# Side-chain replacements in a minibinder against a bacterial DUF2007 protein

A leucine on one of the target's helices is the most distinctive residue of this site, with side chains from both of the binder's contacting helices gathered around it. The target is a bacterial DUF2007 domain-containing protein, and the binder is a 69-residue helical miniprotein. All structures and binding outcomes described here are computed, and none has been measured.

Target sequence: MPFCPQCRYEYQAGLRRCPDCDIELVDELSPEAQLPPSGPLVTVYIAQDMLEANVVKTFLEEAQIEAFIGYDMGSAYPIGPVEVRVAETHAEEARELIAGFLQAEP

Starting binder sequence: DELDELIELIKRLIEETKSPRIRRILRAILRNVEEDKSYYEELGAEEELREFARSALRNIRRVMALANQ

Structure prediction before any mutation:
């Protein structure tokens, strides 16, 4: 089953390009398709739970800012605050984007 | 059952949206809901499950509000 290497979604057999990203699909995802960090990571958002953290992470990645989810308290499961971190070089832009996203009305 | 209804809602929203950006965020929500549902059910943590469902719905509303801008 082909996968999009950008959104990492599995598509129907027979598709050659991701309909959302317009890039070539691959037969399997690489577990280390993550780019190396470009410097120290800083926290730009503290999410209420892992779900919100992943939403913010995905939102930042859509804006070409790679984001990482960290755990300050050593919790193995996402109950309670979850930090979203980016490279320090992207921190200001990330904070501005997150602020705009959170102000969107439900 | 409440989470099953939420999962079906997210799948419908994914099918209906025309925005690749919104669809990708919705897929991230769907993935988290499916993974965490199994975890909370295994633990029998009903209150945490309900709080998780509220959090998921809140974030879906944020994403859909963004889509309407």
């Amino acid at each position: 089953m082909p996968f999009c290497p950008q959104c990492r979604y599995e598509y129907q057999a027979g598709l050659r390009r991701c309909p959302d990203c317009d890039i070539e699909l691959v037969d399997e995802l690489s577990p280390e398709a993550q780019l190396p960090p470009s410097g120290p990571l800083v926290t730009v958002y503290i999410a209420q739970d892992m779900l919100e953290a992943n939403v913010v992470k995905t939102f930042l990645e859509e804006a070409q800012i790679e984001a990482f989810i960290g755990y300050d308290m050593g919790s193995a499961y996402p109950i309670g605050p979850v930090e979203v971190r980016v490279a320090e070089t992207h921190a200001e832009e990330a904070r501005e984007l997150i602020a705009g996203f959170l102000q969107a009305e439900p | 059952d409440e989470l099953d209804e939420l999962i079906e809602l997210i799948k419908r929203l994914i099918e209906e949206t025309k925005s690749p950006r919104i669809r990708r965020i919705l897929r991230a929500i769907l993935r988290n809901v499916e993974e965490d549902k199994s975890y909370y059910e295994e633990l029998g943590a009903e209150e945490e499950l309900r709080e998780f469902a509220r959090s998921a719905l809140r974030n879906i509303r944020r994403v859909m509000a963004l889509a309407n801008q």

That leucine is target Leu51. The site continues along a helical stretch through Asn54, Val55, Thr58, Phe59 and Glu62, and takes in Phe101 near the target's C-terminus and a loop around Tyr77. The binder meets it with helices 2 and 3. Each variant is made from, and compared with, the best design so far, called the parent.

## 1. Ala28→Phe

Binder Ala28, on helix 2, only grazes target Thr58. With phenylalanine here, the predicted change in binding is a decrease, and the parent is retained. No reliable bound arrangement emerges for the variant. A plausible inference is that the space facing the target helix is too shallow for an aromatic ring.

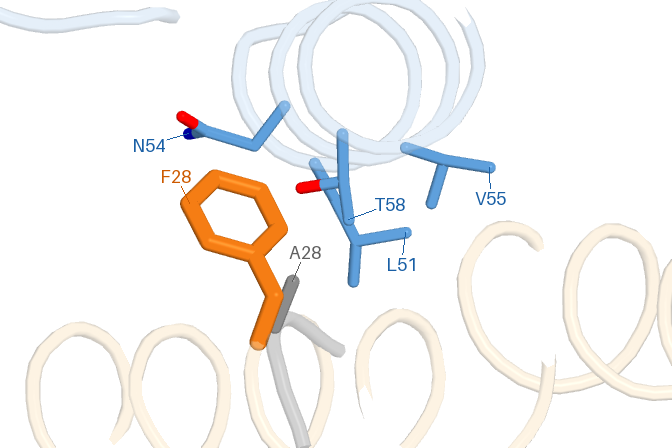
Ala28→Phe, with the variant laid onto the earlier design's pose, showing the old side chain in gray, the new one in orange, and target Leu51, Asn54, Val55 and Thr58 in blue. Throughout, dashed lines are the polar contacts of just the one model drawn; the text goes by what most predictions agree on, which may be fewer bonds.

## 2. Arg21→Thr

Binder Arg21, early in helix 2, lies against target Phe59 and Glu62. For the threonine variant, the predicted strength of binding persists, and the replacement is not adopted. Threonine touches and hydrogen-bonds to Glu62 but does not reach Phe59, while binder Ile25 picks up target Val55. The positive charge seems dispensable here.

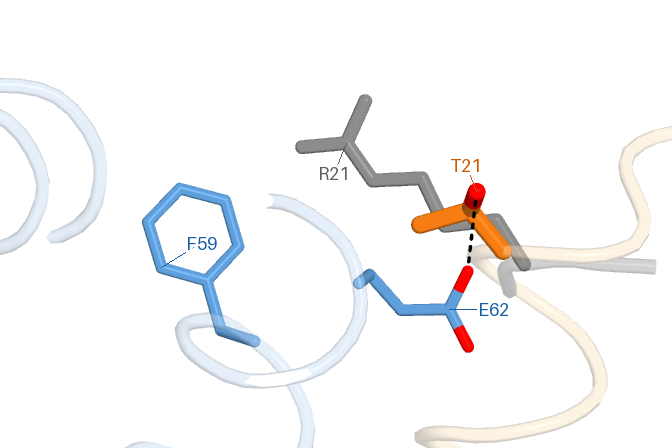
Arg21→Thr, shown with target Phe59 and Glu62.

## 3. Phe52→Tyr

Binder Phe52, on helix 3, rests on target Leu51. Under Phe52→Tyr, predicted affinity goes up, and this variant becomes the parent. Tyrosine keeps the ring against Leu51, and binder Asn32 loses its packing with target Asn54. The added hydroxyl may suit a partly exposed position, but the contacts do not explain the gain.

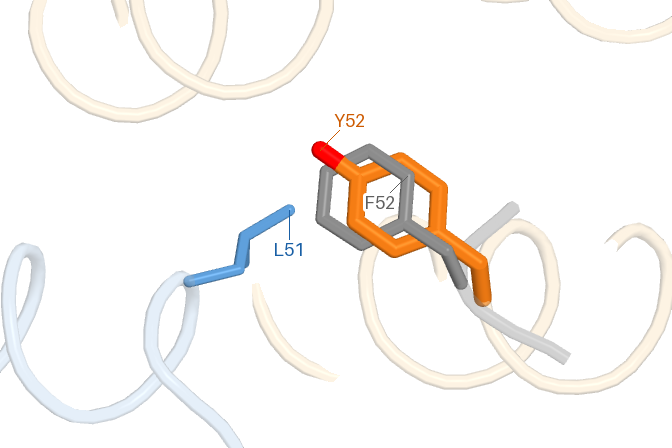
Phe52→Tyr, shown with target Leu51.

## 4. Pro20→Ala and Asn32→Gly

Both positions are on binder helix 2. Pro20 touches target Asp20, while Asn32 lies against target Leu51 and hydrogen-bonds to Asn54. As long as both replacements are included, the binder is expected to underperform the parent, so neither is kept.

Alanine still touches Asp20, but glycine has no lasting contact, and binder Arg24 leaves Asp20. Losing the asparagine's interactions or the proline's rigidity could be responsible; this variant cannot separate them.

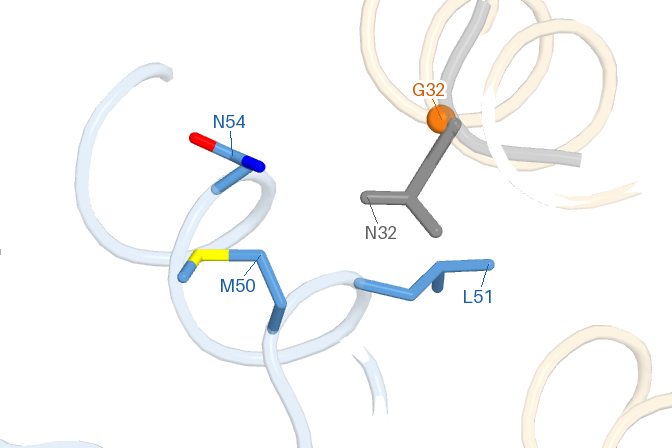
Asn32→Gly, shown with target Met50, Leu51 and Asn54.

## 5. Ala28→Val and Ser55→Arg

Binder Ala28 sits against target Thr58, and binder Ser55, on helix 3, hydrogen-bonds to target Asp49. For this variant, the computed binding affinity improves, and both replacements are carried forward.

Valine reaches target Asn54 as well as Thr58, apparently filling a space that phenylalanine overfills. Arginine lies along Gln48 and forms a salt bridge with Asp49. Elsewhere, binder Asp36 gains target Pro78 and binder Arg58 gains Glu105, while the start of helix 2 lets go of target Asp20. Both replacements are chemically sensible, and neither can be credited alone.

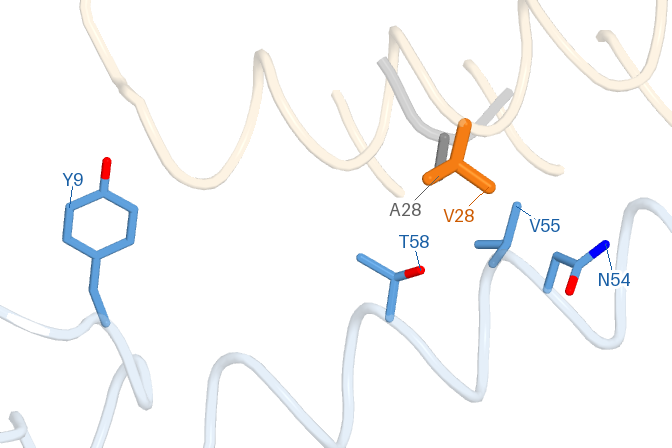
Ala28→Val, shown with target Tyr9, Asn54, Val55 and Thr58.

## 6. Asn32→Leu and Asn59→His

Binder Asn32 touches target Leu51 and hydrogen-bonds to Asn54; binder Asn59, on helix 3, meets Leu51 and Glu52. Once leucine and histidine are in the sequence, predicted affinity is lower, and the parent stands.

Leucine contacts Leu51 and Asn54 without the hydrogen bond, and histidine keeps its predecessor's partners. Binder Arg61 gains target Pro106, but Val28 loses target Asn54, and Asp36 and Tyr39 lose target Pro78. Extra bulk at either position may displace helix 2.

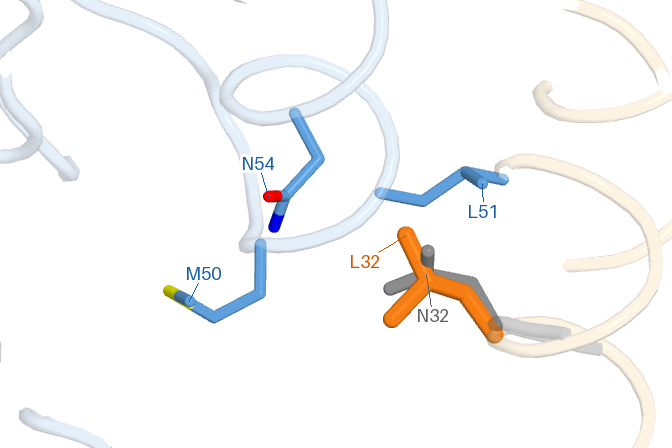
Asn32→Leu, with the old binder laid onto the new pose, shown with target Met50, Leu51 and Asn54.

## 7. Lys11→Arg and Asn32→Gly

Binder Lys11, on helix 1, has no consistent target contact, whereas Asn32 engages target Leu51 and Asn54. The computed result is essentially no change in binding, and the pair is set aside. Arg11 also stays clear of the target, Gly32 just brushes Leu51, and binder Asn59 shifts from Leu51 to target Val55. This parent appears able to spare the hydrogen bond to Asn54, unless the arginine compensates indirectly.

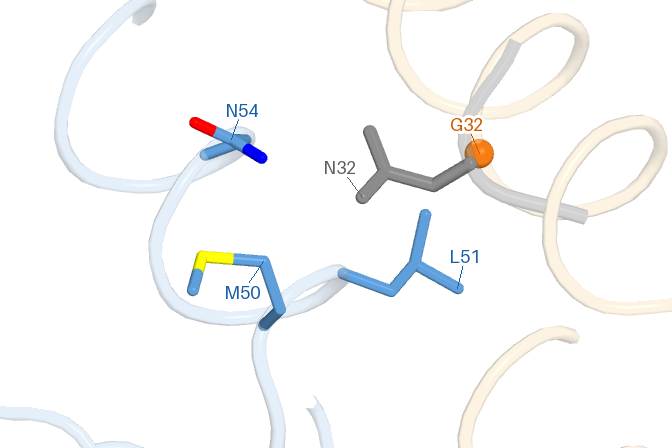
Asn32→Gly, shown with target Met50, Leu51 and Asn54.

## 8. Ala56→Val and Arg58→Lys

On binder helix 3, Ala56 lightly touches target Leu51, while Arg58 hydrogen-bonds to target Gln48 and lies against Glu105. With both replaced, the modelled strength of binding persists, and the parent is unchanged.

Valine makes fuller contact with Leu51, but lysine only skims Gln48 and Glu105. Binder Asn59 gains target Val55, and binder Val63 loses Phe101. Gains and losses may simply cancel.

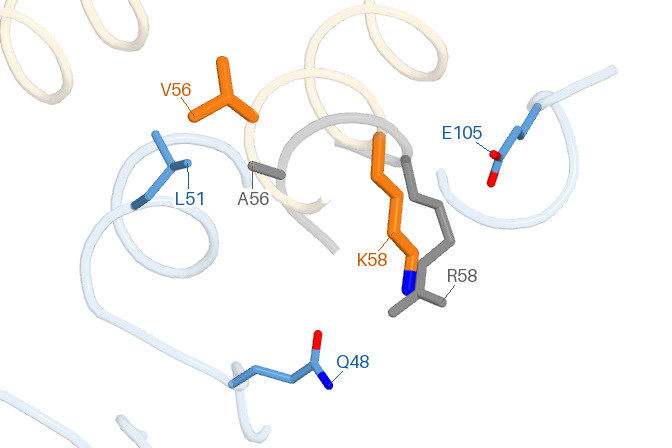
Arg58→Lys and Ala56→Val, shown with target Gln48, Leu51 and Glu105.

## 9. Ile29→Lys

Binder Ile29, in the middle of helix 2, sits against target Leu51 and Val55. Under Ile29→Lys, predicted affinity goes down sharply, and the variant is discarded. The complex can no longer be modelled with confidence. The likely cause is a charge placed against a nonpolar patch, where lysine would shed water without finding a compensating partner.

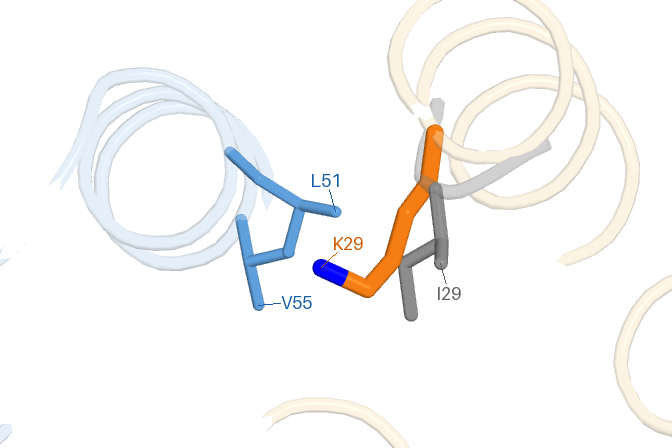
Ile29→Lys, with the variant laid onto the earlier design's pose, shown with target Leu51 and Val55.

## 10. Asn32→Gly

Here binder Asn32, with its contact to target Leu51 and hydrogen bond to Asn54, is replaced alone. With glycine included, the binder is expected to track the parent closely, and asparagine is retained.

As in variant 7, glycine grazes Leu51 and binder Asn59 moves from Leu51 to target Val55. The hydrogen bond therefore looks dispensable in this parent. The decline in variant 4 may reflect Pro20→Ala or that variant's earlier parent, which lacked Val28 and Arg55.

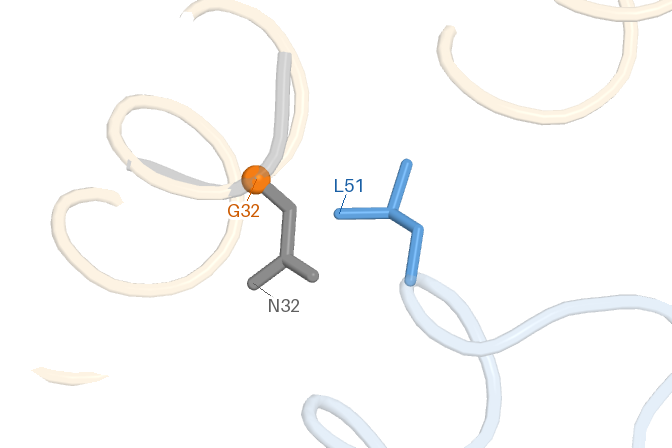
Asn32→Gly, with the old binder laid onto the new pose, shown with target Leu51.

## 11. Asp1→Ser and Ile22→Ala

Neither binder Asp1, at the N-terminus, nor Ile22, on helix 2, holds a contact with the target. For this variant, the predicted binding affinity improves, and it becomes the parent.

The new residues also stay off the target. Binder Ile25 gains target Val55 and Phe59, while Tyr39 loses target Pro78 and Arg62 loses a salt bridge to target Glu105. Helix 2 may settle differently on the nonpolar patch, but any effect is indirect and cannot be assigned to either replacement.

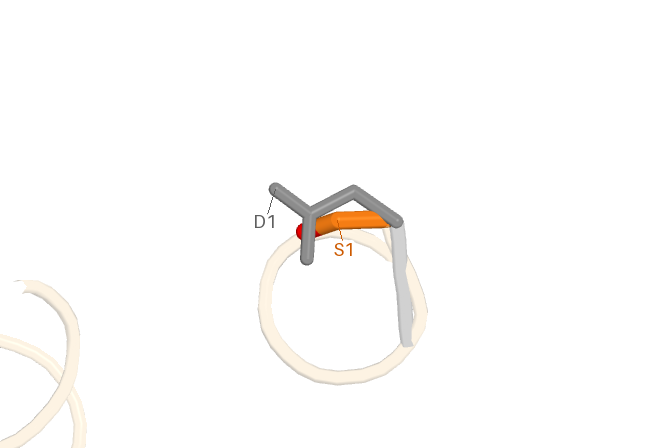
Asp1→Ser, with the old binder laid onto the new pose and no target residue close enough to be drawn.

## 12. Arg23→Lys and Tyr40→Gln

On binder helix 2, Arg23 now has no stable target partner, and Tyr40 marginally touches target Ile79. Once lysine and glutamine are in place, computed affinity is lower, and both are dropped. Neither new residue holds a contact, and binder Tyr52 loses target Leu51. Tyr40 might help position that ring, though the contacts do not establish a cause.

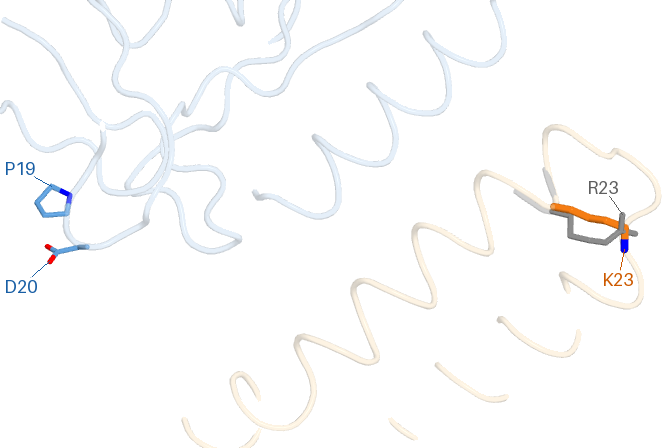
Arg23→Lys, shown with target Pro19 and Asp20.

## 13. Arg21→Met

In this parent, binder Arg21 touches only target Glu62. With methionine, the predicted change in binding is an increase, and the replacement is carried forward.

Methionine lies against both Phe59 and Glu62. Farther away, binder Tyr39 regains target Pro78, Arg61 meets target Glu105, and Arg62 hydrogen-bonds to the Glu105 backbone. A long, flexible, nonpolar side chain probably covers the Phe59 ring better than either charged arginine or short threonine.

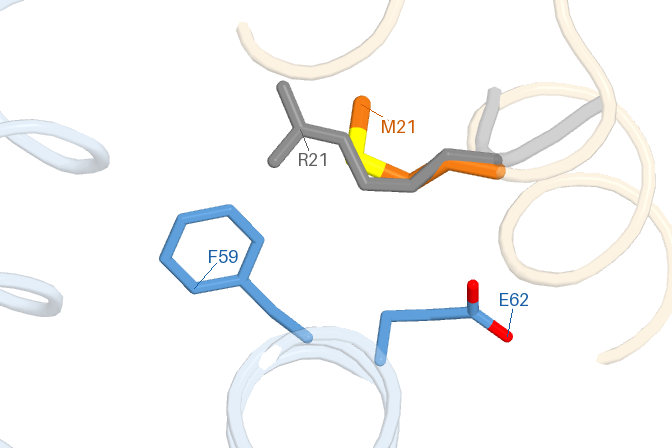
Arg21→Met, shown with target Phe59 and Glu62.

## 14. Ile25→Leu

Binder Ile25, on helix 2, spans target Val55, Thr58 and Phe59. For the leucine variant, the predicted strength of binding persists, so isoleucine stays. Leucine keeps the same partners, while binder Val28 gains target Val55 and Val63 loses target Phe101. Nonpolar volume seems to matter more here than the position of the branch.

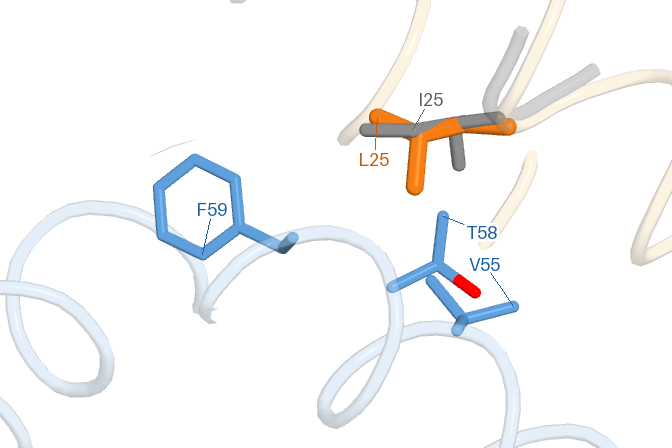
Ile25→Leu, shown with target Val55, Thr58 and Phe59.

## 15. Arg62→Gln

Binder Arg62, on helix 3, forms a salt bridge with target Glu52, lies along Phe101, Leu102, Ala104 and Glu105, and hydrogen-bonds to the Glu105 backbone. Under Arg62→Gln, modelled affinity goes down, and arginine is kept.

Glutamine retains only Phe101, and binder Arg61 trades target Glu105, salt bridge included, for Pro106. Shorter and neutral, glutamine presumably cannot link Glu52 to the target's C-terminal segment as arginine does.

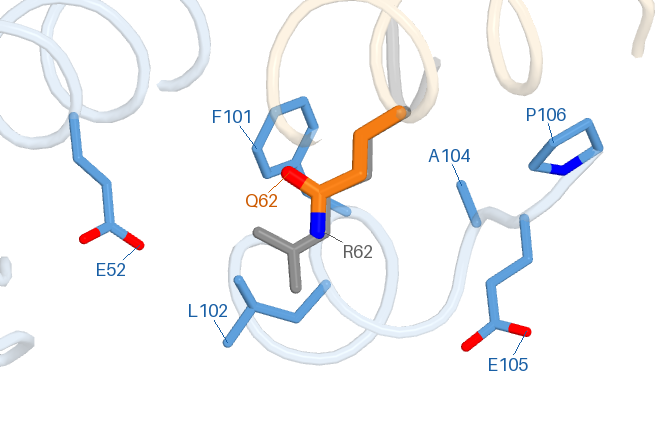
Arg62→Gln, shown with target Glu52, Phe101, Leu102, Ala104, Glu105 and Pro106.

## 16. Asn32→Phe and Asp36→Asn

Binder Asn32 engages target Leu51 and Asn54. One turn along helix 2, Asp36 hydrogen-bonds to target Tyr77 and touches Pro78. With both replacements included, the binder is expected to underperform the parent by a wide margin, and neither is adopted.

Phenylalanine contacts Met50 and Leu51, but Asn36 has no lasting partner. Binder Tyr39 loses target Pro78 and Ile79, and Arg61 loses packing with target Glu105. The ring may push helix 2 off the Tyr77 loop, or neutral asparagine may hold that loop less well than aspartate.

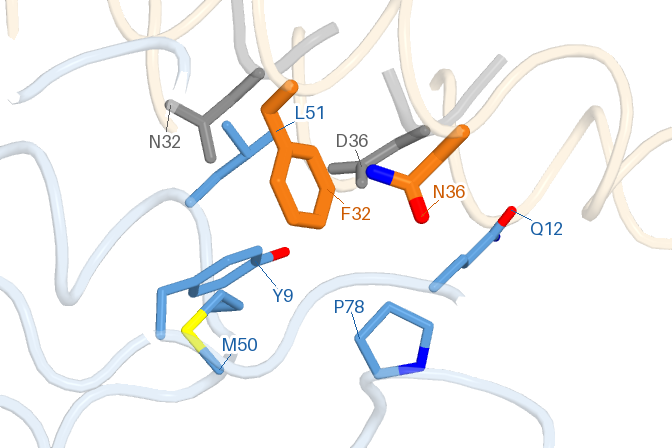
Asn32→Phe and Asp36→Asn, with the old binder laid onto the new pose, shown with target Tyr9, Gln12, Met50, Leu51 and Pro78.

## 17. Asn32→Ser and Arg58→His

Binder Asn32 again starts in contact with target Leu51 and Asn54, and binder Arg58 now hydrogen-bonds to the backbone of target Pro106. For this variant, the predicted binding affinity declines, and the parent is retained.

Serine keeps only Leu51, and histidine scarcely reaches Glu105. Binder Arg62 gains a hydrogen bond to the target Phe101 backbone but loses Glu52 and Glu105. Since an earlier parent tolerates glycine at position 32, histidine is the likelier cause, although it is not tested alone.

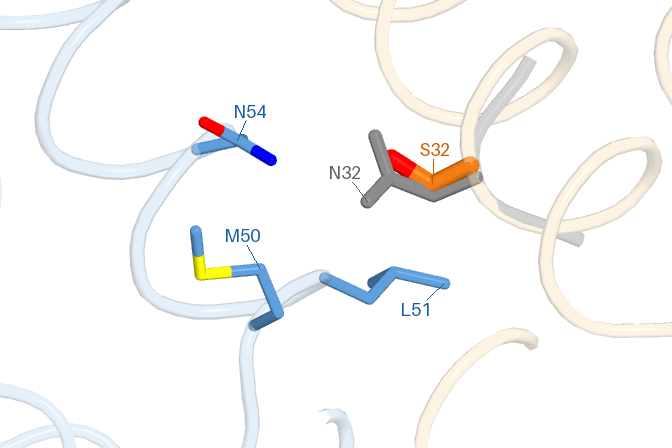
Asn32→Ser, shown with target Met50, Leu51 and Asn54.

## The final design and what the target favors

The best design is variant 13, which is predicted to bind far better than the start and has a confidently modelled interface. It carries Asp1→Ser, Arg21→Met, Ile22→Ala, Ala28→Val, Phe52→Tyr and Ser55→Arg.

Final binder sequence: SELDELIELIKRLIEETKSPMARRILRVILRNVEEDKSYYEELGAEEELREYARRALRNIRRVMALANQ

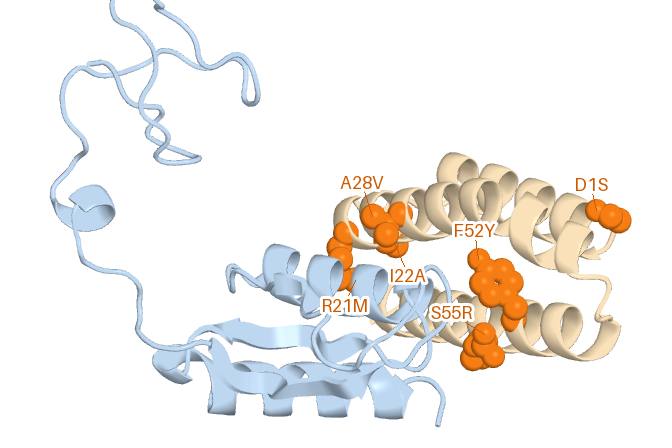
The whole final complex, with the target in pale blue, the binder in pale orange, and side chains that differ from the start as orange spheres.

The predictions favor nonpolar cover for target Leu51, Val55, Thr58 and Phe59. On the binder, that means methionine at 21, isoleucine or leucine at 25, a compact residue such as valine at 28, isoleucine at 29 and tyrosine at 52. Binder Val63 and Leu66, never varied, extend this cover to target Phe101.

Around that core, the models favor long, positive side chains facing the target's acidic residues. The clearest case is binder Arg62, which ties target Glu52 to the C-terminal segment. Binder Arg55 pairs with target Asp49, Arg61 with Glu105, and Arg24 with Glu61 and Glu62, although their separate contributions are untested. Binder Asp36 and Tyr39 hold the target's Tyr77 loop.

The predictions argue against lysine at binder position 29, phenylalanine at 28 and glutamine at 62. Bulky residues at 32 and histidine at 58 also appear unfavorable, though that evidence comes only from paired replacements.